# Designing a minibinder against SepF

The target was the cell division protein SepF from Acaryochloris.

Target sequence: MDNLLSFQGVSPHKIRVYHPKSFEDAEEAINTMRTDDMLLVNLVAVKPTLAQRLADYFAGSTFALSGEYIEIGKKVFLLAPPSFSVKRMMASA

Starting binder sequence: MEEEERRRRRRALRRIAIILKIVAKAKKNGKDTVIVYLYDGGVSPNPPPPDEKAPPLEIDLRLSFEEILRKIIEFLKKQGEPGVEMEVVN

A model of the two together, with the target as the first chain:
Amino acid sequence: MDNLLSFQGVSPHKIRVYHPKSFEDAEEAINTMRTDDMLLVNLVAVKPTLAQRLADYFAGSTFALSGEYIEIGKKVFLLAPPSFSVKRMMASA
Amino acid sequence: MEEEERRRRRRALRRIAIILKIVAKAKKNGKDTVIVYLYDGGVSPNPPPPDEKAPPLEIDLRLSFEEILRKIIEFLKKQGEPGVEMEVVN
């Protein structure tokens, strides 16, 4: 059936747009960074207090994975995995 | 081969990330639109001099980021970049 990544074993180099509404959703989203996908996280529809807690979770988790966490709009974030860190990609241009 | 396609996709992803940063800066400055120009070596909000070609993309910043991302991907594909896959996950 599915192993850990077979269901999520899509080709690297895609952008996933995620609308997490819980910490469980956020954990699922962070696992995408382990497959070298970029993540666009949209918390616009989330109540302000939960949105802040989820944003903090994403920032901490991304930092722990050595990725890059960038606010690109109000409650909208780009999460770049270490292999595709925006800072590193721009420097190698 | 597959490696060449992977390299082209990586370049396209880098351009998308840079365009999104330009978009974010423009939104922070209160703009309703921004124009980005696609140069051989990268992307920039600065228009080319008259003797240089850099295809423009005008972006309506009132759109959702999902819609903006979709427009960026389509623009790059029209310019010969490989299609970057966008997947909306709930």

Nothing here was measured: all structures and effects on binding are computational predictions.

## Helix 1 and the target's sheet

The first mutant changed R to V at position 14 and V to L at position 88, and as I read the prediction, this was a loss for binding. In binder helix 1, V14 rested against target M89, as the arginine had. In binder strand 4, V88 had only grazed target V17 and H19, whereas L88 settled against V17.

Binder R10 gained a hydrogen bond to the backbone of target S83, but binder N90 lost its backbone hydrogen bond with target H19. Neither substitution could be blamed alone. The starting design remained the template, meaning the best design so far, from which the next mutant was made.

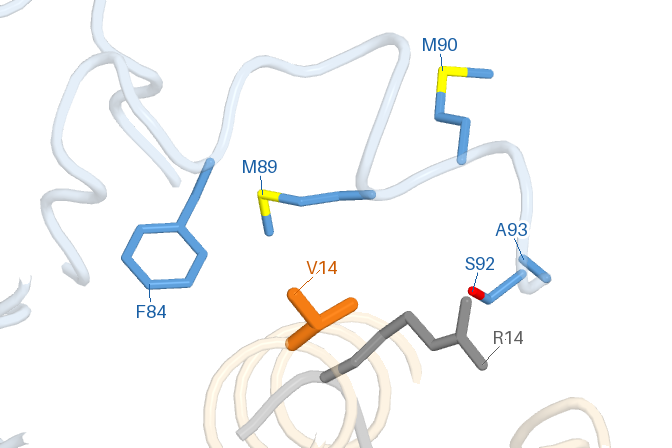
R to V at binder position 14 near target F84, M89 and M90, with the old side chain in gray, the new one in orange and target residues in blue. Here and below, any dashes link polar atoms that lie close in one sampled model; the text goes by what most predictions agree on, which may be fewer bonds.

The mutant with A to K at position 17 and E to V at position 87 was predicted to perform better against the target than the template. The small A17 of helix 1 had scarcely reached target M38, L78 and V86. K17 lay against target M38, I70 and L78, formed a salt bridge with E68 and hydrogen-bonded to the backbone of F84. Lysine suits such a site, since its hydrocarbon stem can cross a nonpolar patch while its charged tip finds polar partners. Nearby, binder L20 gained contact with target L78, and binder K21 also paired with E68.

In strand 4, V87 gave up the glutamate's salt bridges to target K14 and R16, but touched K14 and kept the backbone hydrogen bonds with target I15 and V17. The contacts suggested the lysine as the source of the gain, though this mutant did not isolate it. Both substitutions entered the template.

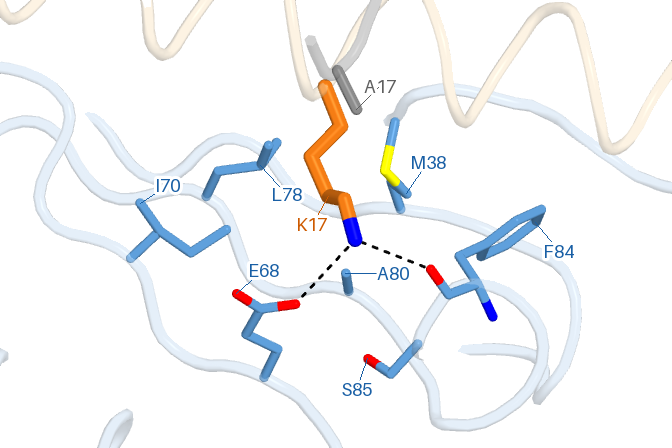
A to K at binder position 17, with target M38, E68, I70, L78 and F84.

Changing F to K at position 65 and E to A at position 85 left the binder's modelled hold on the target about as it was. In helix 2, K65 kept the phenylalanine's contacts with target I72 and V76, but not with G73. In strand 4, A85 lost the glutamate's packing and salt bridge with target K14, while its backbone still bonded to target I15.

Elsewhere, binder L20 met target I72, binder V84 met target K14, and binder E66 gained a hydrogen bond to target N42. Gains and losses may have cancelled, and the template was kept.

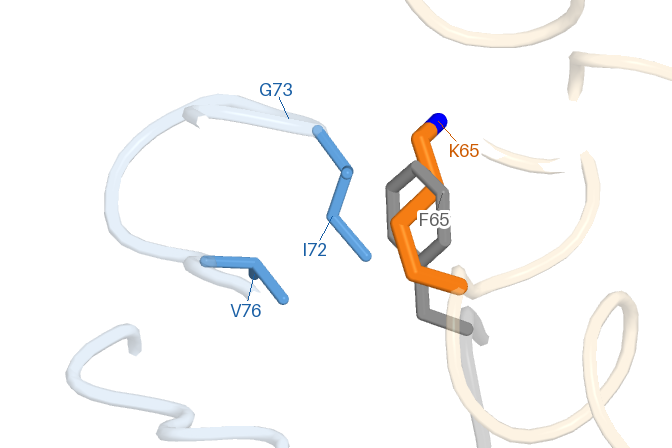
F to K at binder position 65, with target I72, G73 and V76.

Substituting I to T at position 16 and V to Y at position 88 likely made a looser binder than the template, according to the prediction. I16 in helix 1 had covered target I15 and M38; the smaller, more polar threonine reached only I15. Y88 leaned on target V17 and H19, which valine had merely brushed. Binder E85 gained a backbone hydrogen bond with target H13 and lost its packing against K14.

Thinner nonpolar cover was one plausible cause. However, both mutants with a larger residue at position 88 had fared worse, so bulk there was also suspect. Neither substitution was retained.

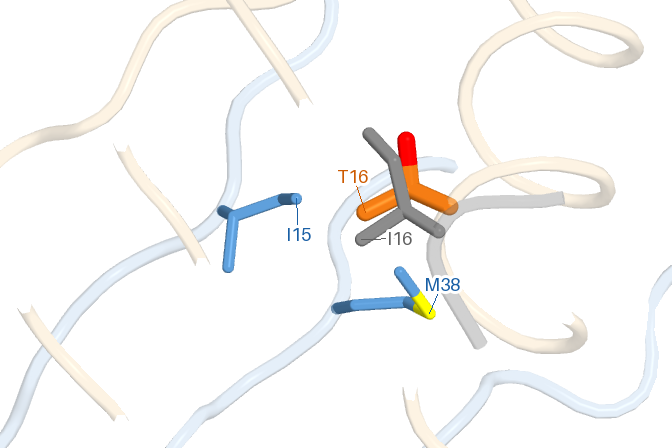
I to T at binder position 16, with target I15 and M38.

## The basic side chains of helix 1

Together, R to I at position 9 and K to F at position 21 made predicted binding much weaker. I9 touched target H13, as the arginine had. F21 preserved the lysine's contact with target I70 but could not form its salt bridge to target E68. Putting an uncharged ring where an acidic group had found a partner was the most visible explanation, although a cost at position 9 could not be excluded. The template stood.

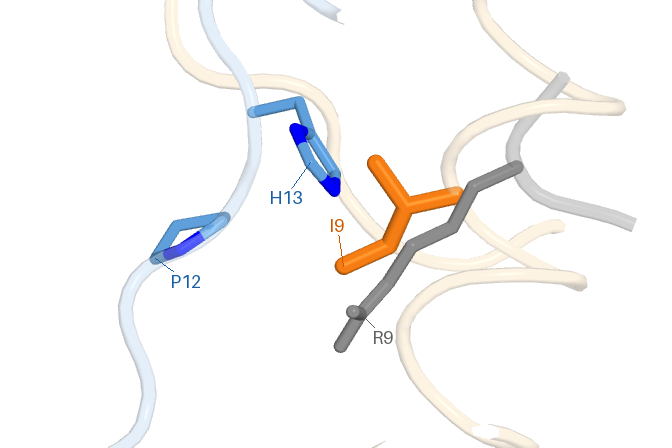
R to I at binder position 9, with target P12 and H13.

For the mutant with K to R at position 17, computed affinity fell relative to the template. R17 kept the salt bridge to target E68 and the contact with L78, but lost those with M38 and I70, along with the hydrogen bond to the F84 backbone. Since this substitution came alone, positive charge was evidently not the whole requirement. Arginine's broad, flat end probably fitted less well than lysine's compact tip, and K17 stayed.

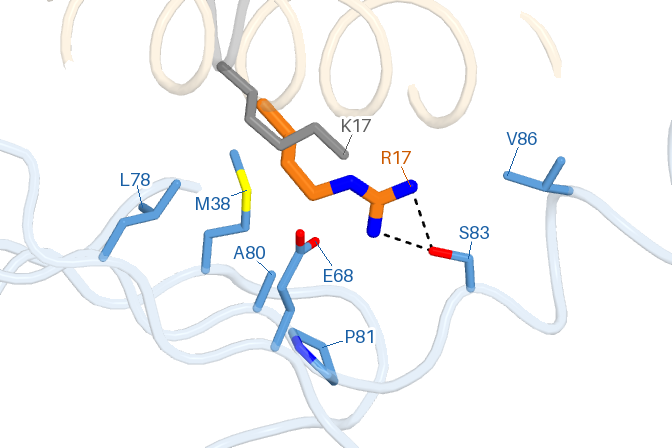
K to R at binder position 17, with target M38, E68, L78 and A80.

## Strand 4, its adjoining loop and the helix faces

I read the prediction for V to A at position 84 with E to D at position 85 as a loss for binding. V84, in the loop before strand 4, had rested on target I15, whereas alanine only skimmed H13 and I15. The shorter D85 kept its backbone bond to target I15 but neither lay against K14 nor formed a salt bridge with it. Binder K17 also lost its hydrogen bond to target F84.

The earlier A85 mutant had shed the same K14 contacts without a net penalty, which hinted that position 84 mattered here, though both mutants carried a second change. The pair was discarded.

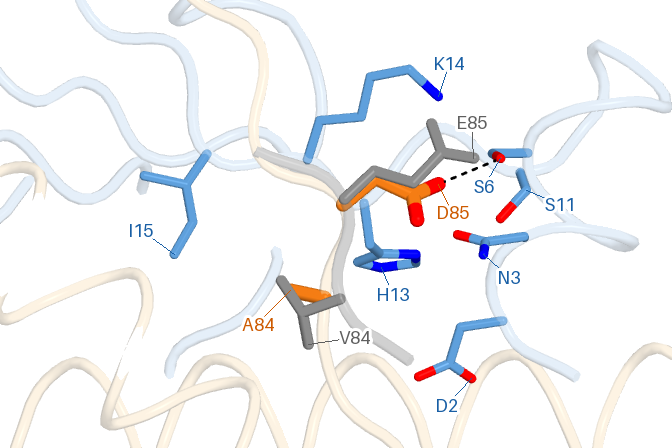
V to A at binder position 84 and E to D at position 85, with target H13, K14 and I15.

Against the target, the mutant with E to M at position 66 and V to L at position 84 was predicted to perform far worse than the template. In helix 2, M66 still touched target V17 but lacked the glutamate's hydrogen bond to H19. L84, although larger than valine, made only glancing contact with target H13 and I15. Binder K17 also lost contact with target M38.

New contacts from binder L20 to target I72 and from binder F65 to target L40 did not compensate. Both a smaller and a larger residue at position 84 had now loosened the contact with I15, suggesting that valine's shape suited the site, but the missing bond to H19 could have mattered as much. The template was unchanged.

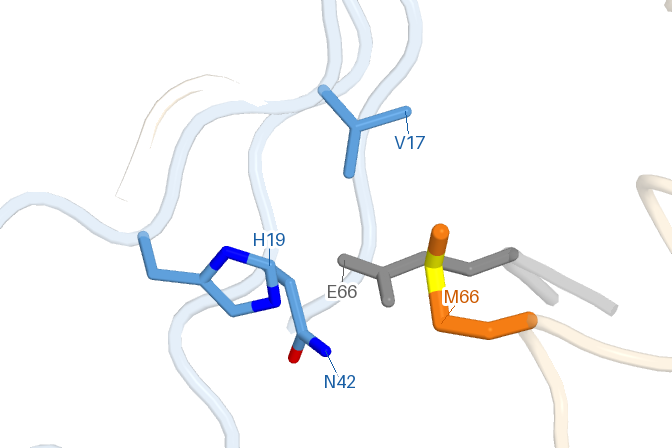
E to M at binder position 66, with target V17, H19 and N42.

Changing A to M at position 24 left the binder's predicted hold looser than the template's. Both side chains met target I72 from helix 1, so the contacts did not explain the result. The site may have had room only for a small residue, and alanine was kept.

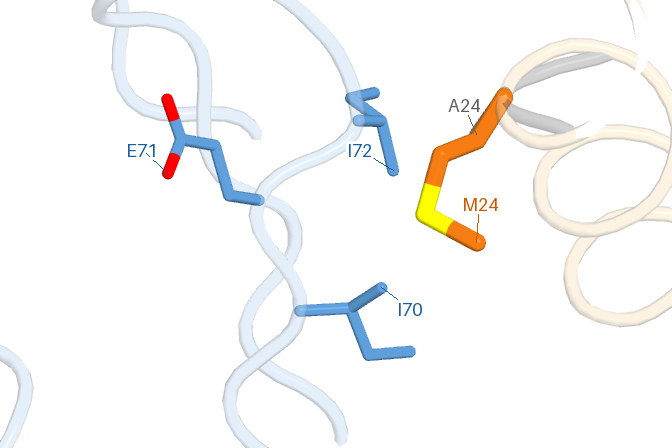
A to M at binder position 24, with target I70, E71 and I72 and the old binder superimposed on the new pose.

By the prediction, K to N at position 21 with V to L at position 87 likely gave a looser binder. N21 still touched target I70 but had no salt bridge to E68. L87 behaved like valine, touching target K14 and bonding through its backbone to I15 and V17. Binder E85 added a contact with target P12 and a backbone hydrogen bond with H13.

Both mutants that removed the charge at position 21 had lost ground, which supported a role for its salt bridge without isolating it. Neither substitution was carried forward.

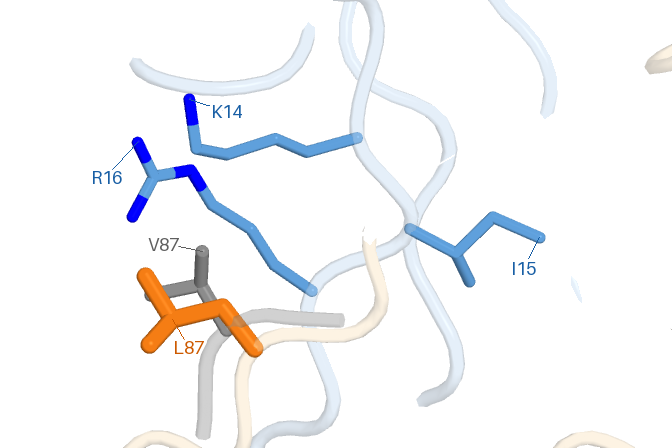
V to L at binder position 87, with target K14, I15 and R16.

The substitution F to I at position 65 made predicted binding much stronger. From helix 2, isoleucine kept the contacts with target I72 and V76 and dropped the one with G73. Binder L20 gained contact with target I72, and binder E66 formed a hydrogen bond to target N42.

Those same gains had appeared in the K65 mutant, so they could not be the full explanation. Perhaps removing the ring let the neighbors settle in both cases, while only isoleucine matched the nonpolar surface; the accompanying A85 might also have masked a benefit from lysine. I65 joined the template.

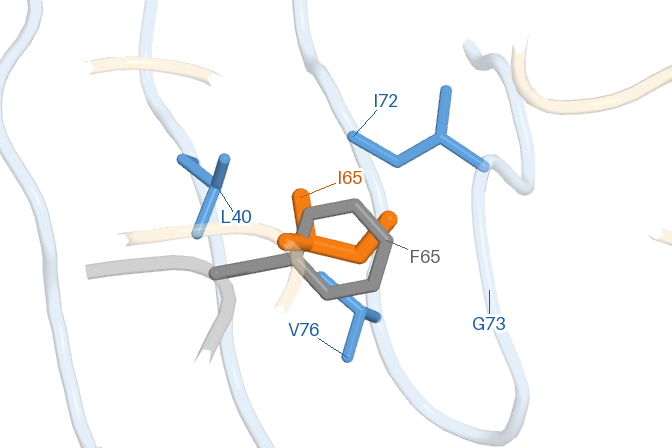
F to I at binder position 65, with target L40, I72, G73 and V76.

With L to M at position 13 and N to E at position 46, computed affinity rose above the template's. In helix 1, M13 retained leucine's contacts with target H13, I15, M38 and F84 and extended to D37. Binder position 46, in a loop, had no lasting contact with the target before or after. Binder I65 now reached target L40, and binder N90 lay against target Y18 and H19.

The longer, more flexible methionine plausibly followed this surface better, although the substitutions were not tested separately. Both were carried forward.

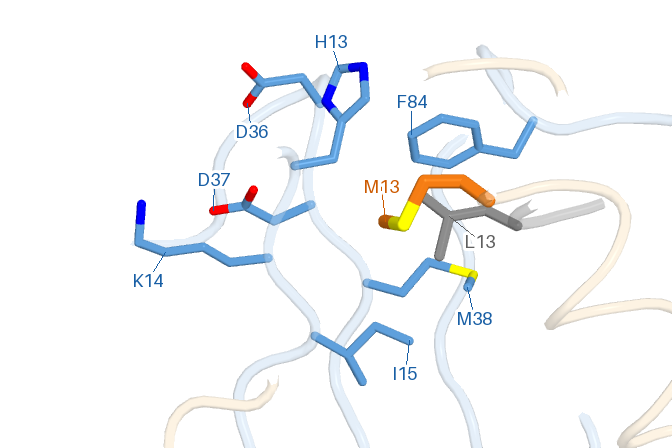
L to M at binder position 13, with target H13, I15, D37, M38 and F84.

## The binder's periphery and the strand edge

As I read the prediction, K to E at position 53 was a non-event for binding. Neither residue in this binder loop engaged the target consistently, which probably explained why reversing the charge mattered so little. Binder N90 lost its packing against target H19 at no evident cost. The template kept K53.

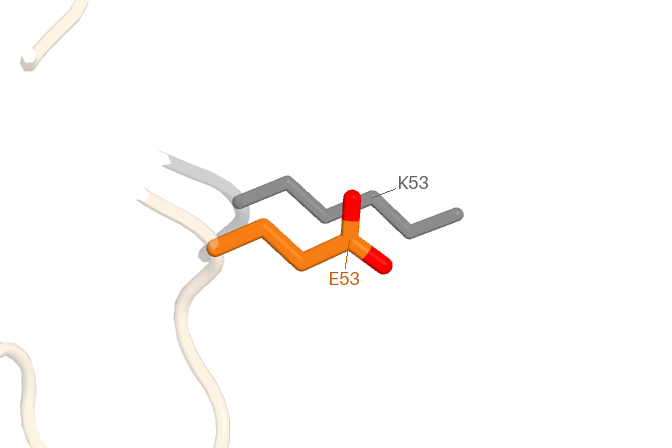
K to E at binder position 53, with no target residue near enough to be drawn.

The mutant with K to L at position 27 was predicted to perform on par with the template. Both side chains only brushed target I72 and G73 from helix 1, so leucine apparently sat too far out to bury useful nonpolar surface. It was not adopted.

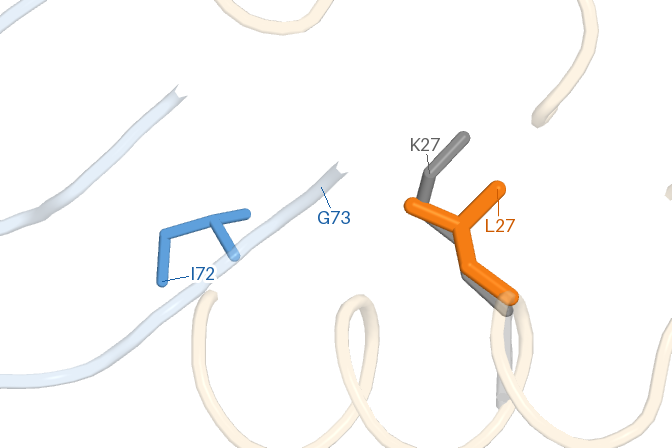
K to L at binder position 27, with target I72 and G73.

Changing R to L at position 15 and V to E at position 87 loosened the binder's modelled hold on the target. Position 15 in helix 1 made no sustained target contact either way. E87 restored the starting design's salt bridges to target K14 and R16 and kept the backbone bonds to I15 and V17, while binder N90 lost its packing against target H19.

Added salt bridges thus did not guarantee a gain. Charged groups give up favorable interactions with water when they pair, which may have offset the benefit, or L15 may have acted indirectly. The template stayed as it was.

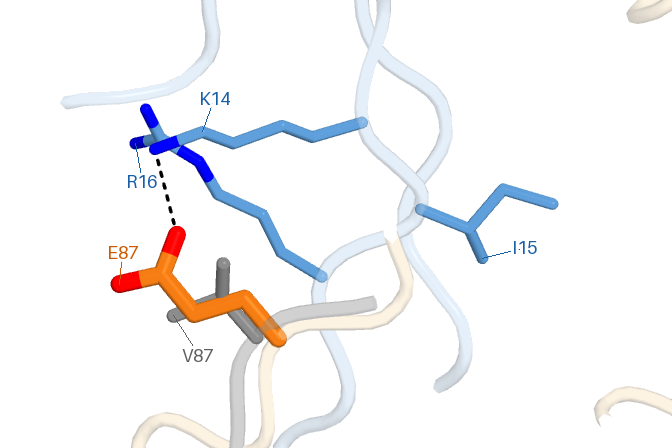
V to E at binder position 87, with target K14, I15 and R16.

In the model, R to S at position 62 with L to E at position 63 likely made the binder neither tighter nor looser. These loop positions had no persistent target partners before or after, consistent with their tolerance of very different chemistry. Binder N90 again lost its packing against target H19. Neither substitution was kept.

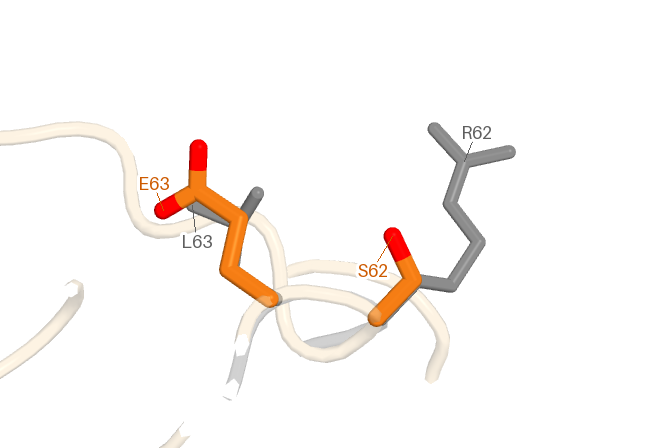
R to S at binder position 62 and L to E at position 63, with no target residue near enough to be drawn.

The substitution E to A at position 2 made predicted binding essentially no different. At the start of helix 1, both residues only grazed target G9, so there was presumably little to lose. The template retained E2.

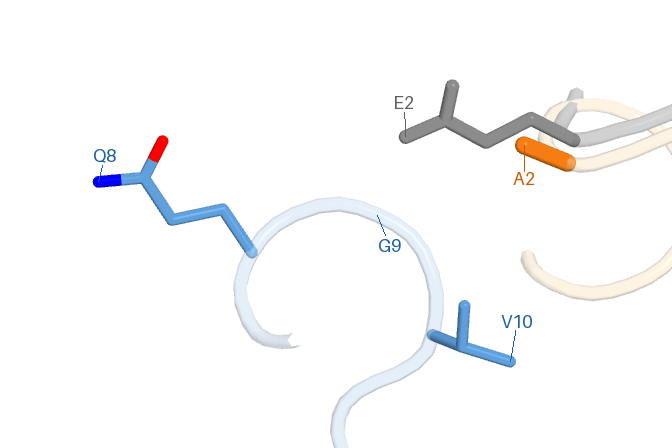
E to A at binder position 2, with target Q8, G9 and V10.

For the mutant with V to Q at position 87, computed affinity stayed level with the template's. Glutamine lost valine's contact with target K14 but preserved the backbone hydrogen bonds to I15 and V17. This suggested that the position contributed mainly through strand pairing. V87 remained.

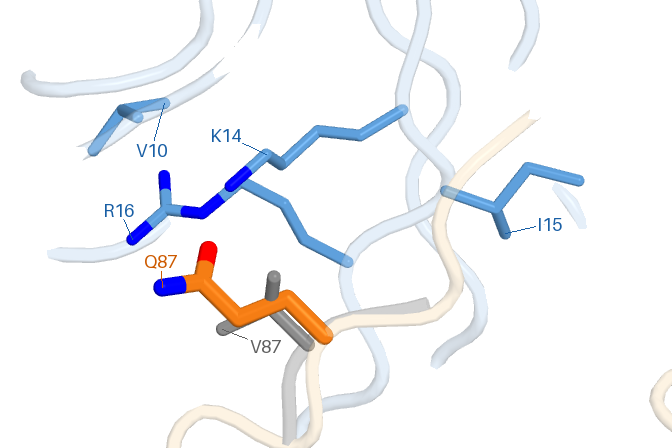
V to Q at binder position 87, with target V10, K14, I15 and R16.

## The whole interface

The best design carried L to M at position 13, A to K at position 17, N to E at position 46, F to I at position 65 and E to V at position 87. It was predicted to bind far better than the starting design, and its interface was modelled with confidence.

Final binder sequence: MEEEERRRRRRAMRRIKIILKIVAKAKKNGKDTVIVYLYDGGVSPEPPPPDEKAPPLEIDLRLSIEEILRKIIEFLKKQGEPGVEMVVVN

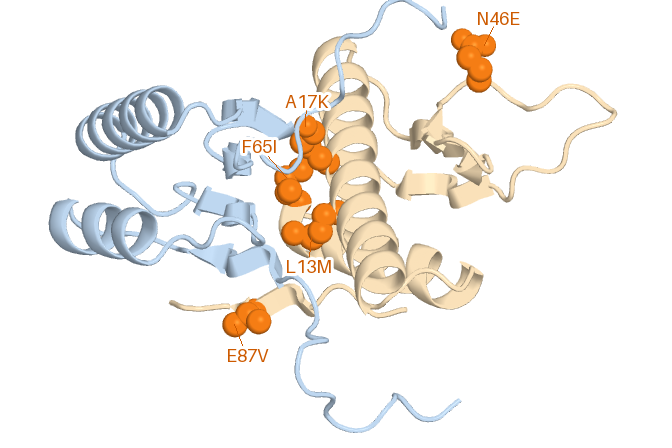
The final complex, with the target in pale blue, the binder in pale orange and side chains that differ from the start as orange spheres.

The predictions favored a binder that paired its backbone, at positions 85, 87, 89 and 90, with the target stretch from H13 to H19, and covered the neighboring nonpolar surface with helices. Binder position 65 did best with a branched aliphatic residue, isoleucine, against target L40, I72 and V76. Position 17 preferred lysine, which combined nonpolar contact with a salt bridge to target E68, and position 24 preferred the small alanine. With less certainty, because the evidence came from paired substitutions, the binder was best served by a flexible nonpolar M13, a hydrophobic I16, a positive K21 beside target E68, a hydrogen-bonding E66 near target H19 and N42, and V84 against target I15.

The predictions argued against arginine at binder position 17, methionine at 24 and phenylalanine at 65. More tentatively, they discouraged removing the charge at 21 or the polar group at 66, resizing 84, enlarging 88 and placing glutamate at 87. The substitutions tried at peripheral positions 2, 27, 53, 62 and 63 offered no predicted gain.